The target was an AA1-like domain-containing protein from Aspergillus.

Target sequence: MQLPTLLTTLLITTATTTTAIPTSPKRGTLNPLQISSLTARTLSDLDFGLLNLTLSDPNTDSPPTICNVNWHPTQPVPVSTTVKCYNPAYEVSFPEGLGSHIDRFTLRVQTTNSSALVEQGEVRLDAYTDASQWVCRNRTAEYIKTQCAYSGVLEVAL

Starting binder: GFSDEQLWDAKDIAKNVREYAKETGSKDSKEEIIQIIKAAVAVLFGELVSDPQFDKDFDEFINS

Predicted complex (target, then binder):
Amino acid sequence: MQLPTLLTTLLITTATTTTAIPTSPKRGTLNPLQISSLTARTLSDLDFGLLNLTLSDPNTDSPPTICNVNWHPTQPVPVSTTVKCYNPAYEVSFPEGLGSHIDRFTLRVQTTNSSALVEQGEVRLDAYTDASQWVCRNRTAEYIKTQCAYSGVLEVAL
Amino acid sequence: GFSDEQLWDAKDIAKNVREYAKETGSKDSKEEIIQIIKAAVAVLFGELVSDPQFDKDFDEFINS
Repeated sequence: MQLPTLLTTLLITTATTTTAIPTSPKRGTLNPLQISSLTARTLSDLDFGLLNLTLSDPNTDSPPTICNVNWHPTQPVPVSTTVKCYNPAYEVSFPEGLGSHIDRFTLRVQTTNSSALVEQGEVRLDAYTDASQWVCRNRTAEYIKTQCAYSGVLEVAL
Repeated sequence: GFSDEQLWDAKDIAKNVREYAKETGSKDSKEEIIQIIKAAVAVLFGELVSDPQFDKDFDEFINS
């Protein structure tokens, strides 16, 4: 039983029959992380996948960072695997794995021990339910089997 | 030539492609492996394999 208990203590400040206890002001609602330029590709004739994104964290002063994932689609990225971004304060993972089907997957973004903040969030990419946002096309070039791109900025609620 | 960030990514791709070839017992020639690396790097950088500037930059990278 971890963090849910802290929310209820905020609610309990109702009666304040005791001395004014300083509130815990550090607990604010964090702004969503912002992902731009999210693309994923699988190659023709090679068991190779590429996923690229730019991550912005409005809760810090850090500049945007790039996260790049490459993998073998026939040997899916395990759910336990994390990939550090260029700024190693951030890492990404795939809670449902990432294999040959880049049209649907779950992307998780989280902070590492190198970050002053504890942040994590998940977002689902699904070309069937969100076709106007996660846009996938086959054979966009001679050597590309499938390419998907997110239209606009993807927000990851924390 | 490739930027420092591009070199970092290109080296990672080259490593992964070569490791995959070894793990699967690939009989591809060294040149065939290099063309696979080139295709993957071109995709990552949003370049065409046939673009003359990319071709020059890739040759500089792979021969370094």

All structures and binding effects described here came from computation, and none was measured.

## Round 1: N16R and E23D

In the model, N16R and E23D, both in the binder's first helix, rendered it less sticky toward the target. Neither this variant nor the starting design had a reliable pose, so contacts could not explain the loss. The starting design remained the template.

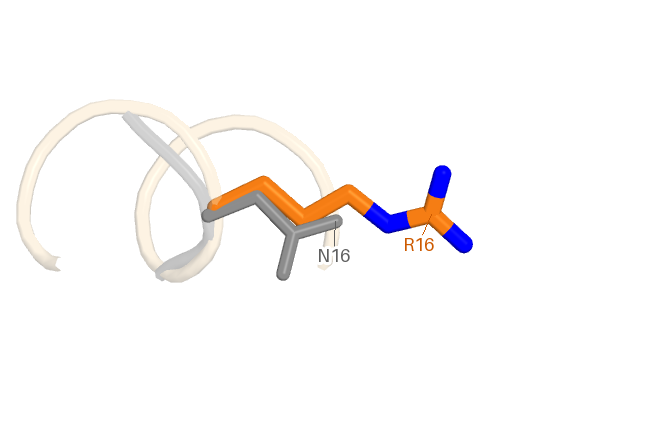
N16R with the old binder overlaid on the new pose and no target residue near enough to draw; close-ups show old side chains in gray, new ones in orange and target residues in blue. These views use one predicted model apiece and draw its polar contacts as dashes; the discussion ignores those that don't recur across predictions.

## Round 2: D9R and Y20Q

Carrying D9R and Y20Q, the binder was predicted to attach less firmly. The mutations reversed a charge and removed an aromatic ring on helix 1, and the binder's placement stayed uncertain.

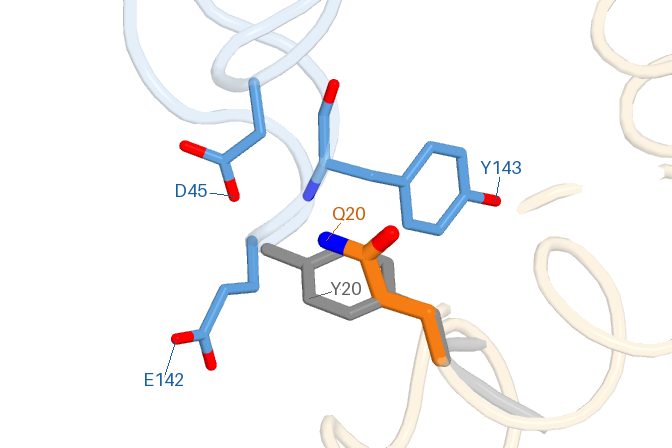
Y20Q near target D45, E142 and Y143, with the old binder overlaid on the new pose.

## Round 3: W8Q and E23L

Following W8Q and E23L, computed binding was reduced. Helix 1 lost a large aromatic group near one end and an acid near the other, again with no dependable interface to interpret.

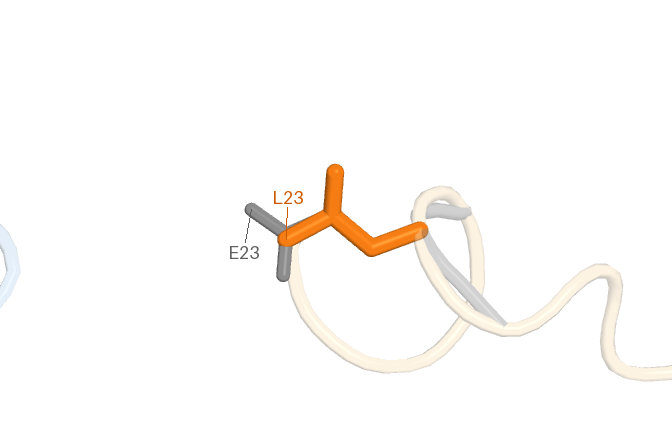
E23L, with the old binder overlaid on the new pose and no target residue within drawing range.

## Round 4: I13M and A40V

I13M and A40V appeared to impair modelled binding. A more flexible side chain on helix 1 and a bulkier one on helix 2 left the pose unresolved.

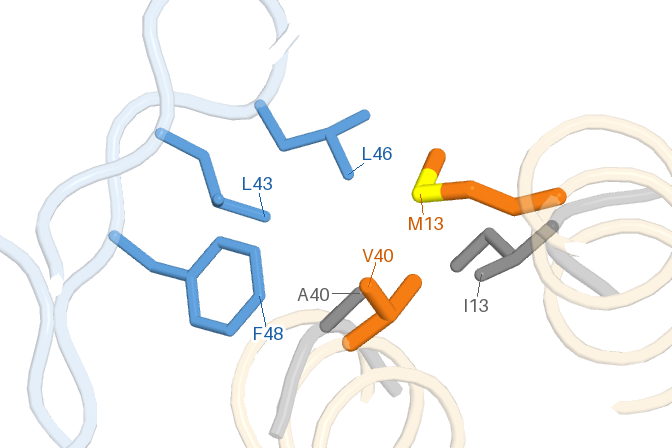
A40V and I13M near target L43, L46 and F48, with the old binder overlaid on the new pose.

## Round 5: V17I and Y20H

The variant with V17I and Y20H was expected to bind more weakly than the template. Helix 1 gained a carbon at position 17 and a smaller ring at 20, but no contacts could be assigned. The starting design was kept.

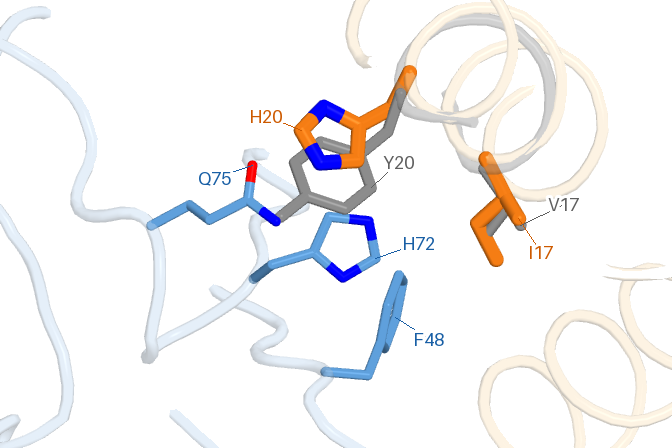
Y20H and V17I near target F48, H72 and Q75, with the old binder overlaid on the new pose.

## Round 6: V17I and A39I

In the prediction, V17I and A39I made the binder far stickier. A well-defined pose emerged, with I17 on helix 1 against target F48 and I39 on helix 2 against target Y143. The larger hydrophobic side chains plausibly reached these aromatic rings better. V17I had not sufficed alongside Y20H, so the gain could not be assigned to it alone. This variant became the template.

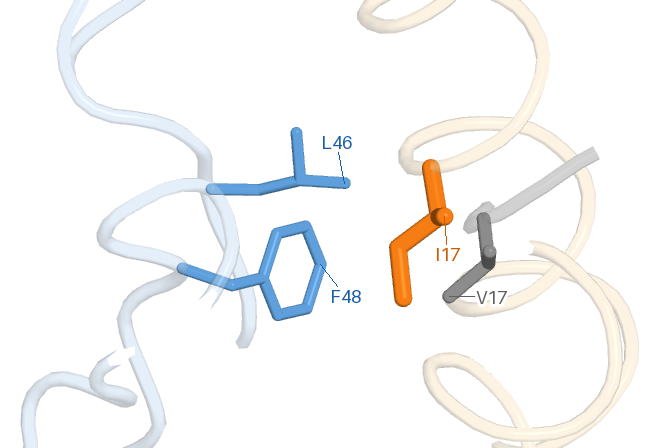
V17I beside target L46 and F48.

## Round 7: A40S and L44Y

With A40S and L44Y on helix 2, the binder was predicted to attach much less firmly. A40 had rested on target F48, and L44 on target L50 and N68, but the variant had no settled pose. A hydroxyl beside target F48, a bulky ring at binder position 44, or both may have disrupted the fit.

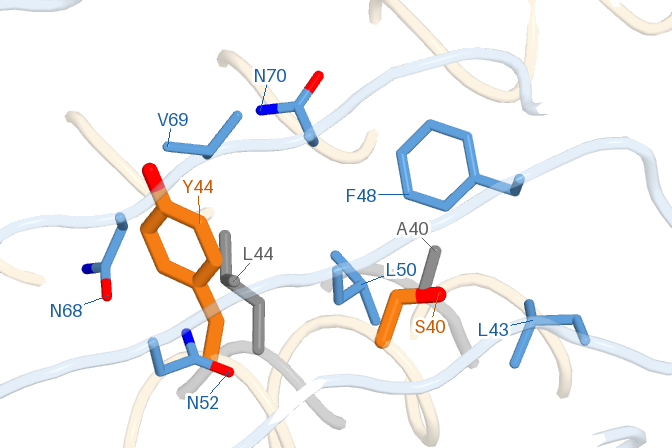
L44Y and A40S among target F48, L50, N52 and N68.

## Round 8: I39A and V43A

After I39A and V43A, predicted binding was reduced. A39 still touched target Y143. V43 had contacted target R41, L50 and I144, whereas A43 reached only R41, adding a backbone hydrogen bond to it. Binder Q35 and I36 came against target Y143, while binder D28 approached the like-charged target D45. Thinner hydrophobic packing on helix 2 probably outweighed the new contacts.

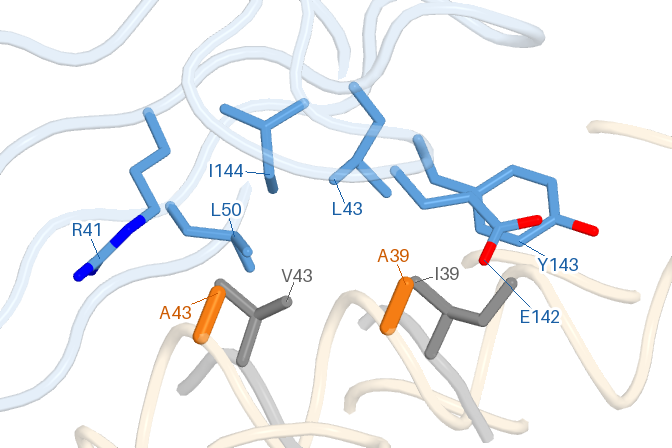
V43A and I39A facing target R41, L50, Y143 and I144.

## Round 9: D12Y and I17M

D12Y and I17M appeared to impair computed binding severely. D12's hydrogen bond to target N70 gave way to Y12 packing against target N68 and V83, while M17 stayed on target F48. The binder shifted and gained some contacts, but its N16 left target F48, its Y20 left target L46, and its D9 lost a hydrogen bond to target Y86. The large tyrosine may have displaced helix 1.

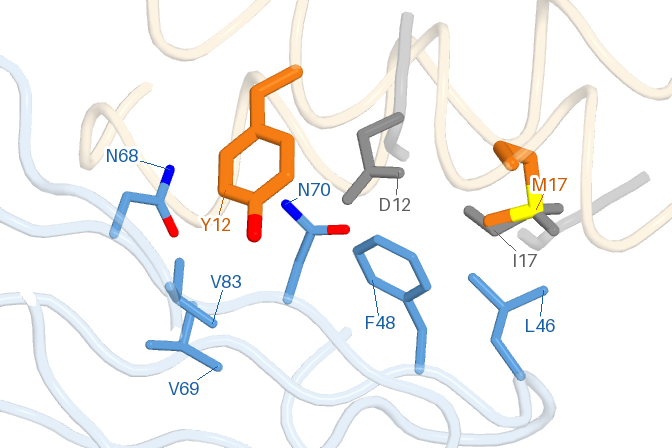
D12Y and I17M with target F48, N68, N70 and V83.

## Round 10: E23R and L44K

The variant with E23R and L44K was expected to bind far more weakly than the template. E23 had hydrogen-bonded to target Q75, and L44 had lain against target L50 and N68. The variant could not be placed reliably. Burying lysine's charge beside a leucine would be costly, though the charge reversal at 23 could also have contributed.

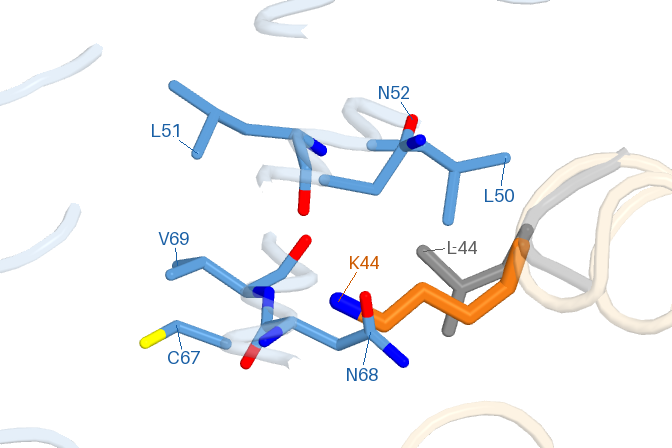
L44K near target L50, N52 and N68, with the variant overlaid on the template's pose.

## Round 11: N16V and I17V

As modelled, N16V and I17V left the binder much less sticky, and its pose became uncertain. Both original residues had touched target F48, and N16 had also hydrogen-bonded to target N70. Valine removed the amide at 16 and shortened the reach at 17, either of which could have loosened helix 1.

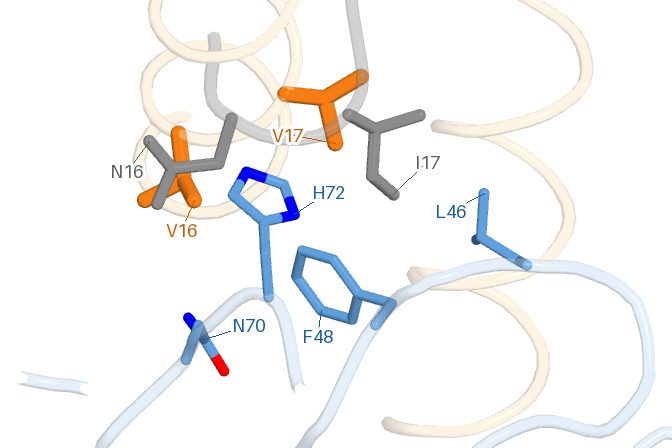
N16V and I17V near target F48, N70 and H72.

## Round 12: I13V and L44H

Carrying I13V and L44H, the binder was predicted to hold on far less firmly. The shorter V13 kept target F48 but lost target N70. H44 retained leucine's contacts and added packing and a hydrogen bond with target N52. Binder E5 and W8 gained contacts, while D9 lost its bond to target Y86. Reduced packing at 13 or an awkward ring at 44 may have outweighed the additions.

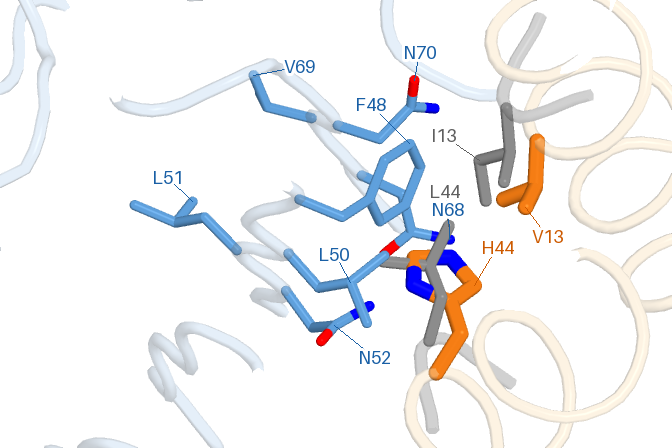
L44H and I13V with target F48, L50, N52, N68 and N70.

## Round 13: I13T and L44I

Following I13T and L44I, modelled binding was reduced. T13 exchanged packing against target F48 and N70 for a hydrogen bond to target N68. In the shifted pose, I44 kept target L50 and touched N52 instead of N68. Losing hydrophobic cover on target F48 was a plausible cost, and the round 6 template stayed.

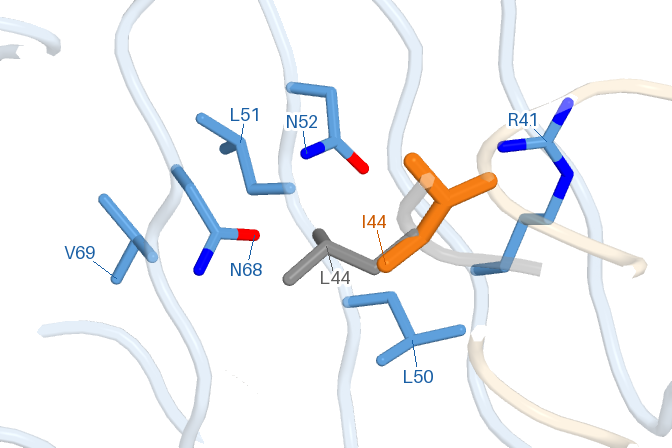
L44I beside target L50, N52 and N68.

## Round 14: V43A and F45E

V43A and F45E appeared to weaken predicted binding greatly. A43 again lost target L50 and I144, although binder A40 picked up L50. F45 had only grazed target Y86, and E45 made no lasting contact. Contacts did not readily explain the size of the drop; F45 may have supported the binder's own fold.

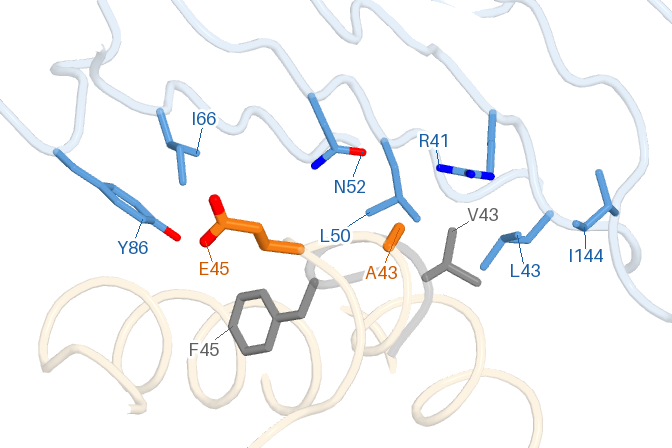
V43A and F45E with target R41, L50, Y86 and I144.

## Round 15: D12S and L44S

The variant with D12S and L44S was expected to bind far more tightly than the template. S12 preserved the hydrogen bond to target N70 without a charge. S44 still touched target L50 and formed both backbone and side-chain hydrogen bonds with target N52.

The pose shifted, bringing binder E5 onto target I66 and binder W8 onto target I66 and N68. Binder D9 lost its bond to target Y86, and Y20 left target L46. Similar changes at E5 and W8 had accompanied poorer variants, so they seemed insufficient as an explanation. Small polar side chains may have let the helices sit closer to the target's strands, though neither serine was tested alone. Both were carried into the new template.

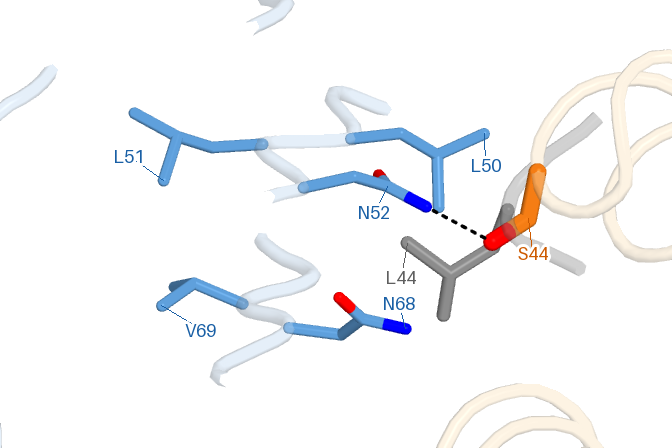
L44S beside target L50, N52 and N68.

## Round 16: I13W and V43L

In the computation, I13W and V43L rendered the binder far less sticky. W13 touched the same target residues as isoleucine (F48, L50 and N70). The leucine at 43 kept target L50 and I144 and traded target L43 for R41 and Y143. However, binder N16 lost its hydrogen bond to the backbone of target N70, and binder Y20 moved onto target F48, giving up its bond to D47 and its contact with Q75. The added bulk probably disturbed these polar contacts.

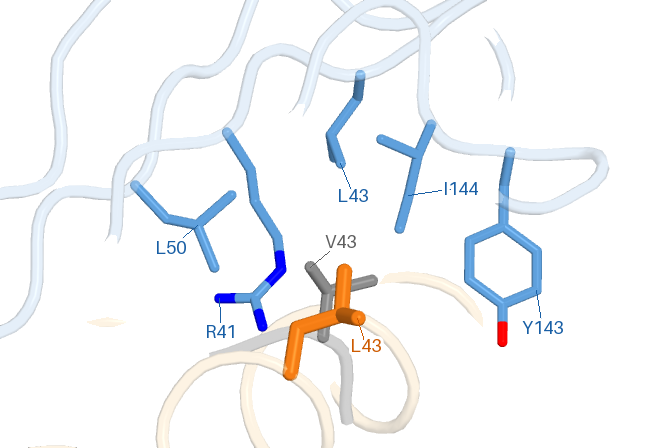
V43L among target R41, L43, L50, Y143 and I144.

## The best design and what the target favored

The round 15 template ranked best overall, far above the start in predicted binding, and carried D12S, V17I, A39I and L44S.

Final binder: GFSDEQLWDAKSIAKNIREYAKETGSKDSKEEIIQIIKIAVAVSFGELVSDPQFDKDFDEFINS

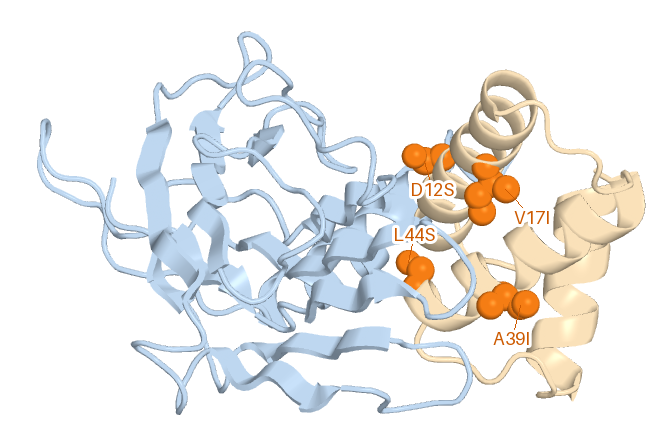
The whole final complex, with the target in pale blue, the binder in pale orange and side chains that differ from the start as orange spheres.

The predictions favored a snug aliphatic center. Binder I13, I17 and A40 gathered around target F48, and V43 met target L43, L50 and I144. Binder I36 and I39 covered target loop residues L46 and Y143, respectively. Near the start of helix 1, E5 and the aromatic W8 extended the interface over target I66 and Y86.

Around that center, the models favored compact hydrogen-bonding partners for the target's asparagines: binder D9 for N68, S12 and N16 for N70, and S44 for N52. Binder N16 also bonded to target H72, and Y20 to target D47.

Because mutations came in pairs, the warnings for individual positions remained inferences. The predictions disfavored variants with a large ring at binder position 12, 13 or 44, lysine at 44, a hydroxyl at 40, or replacements for N16 or Y20. At 13 and 43, both smaller and larger side chains appeared only in poorer variants, leaving isoleucine and valine, respectively, as the favored fit.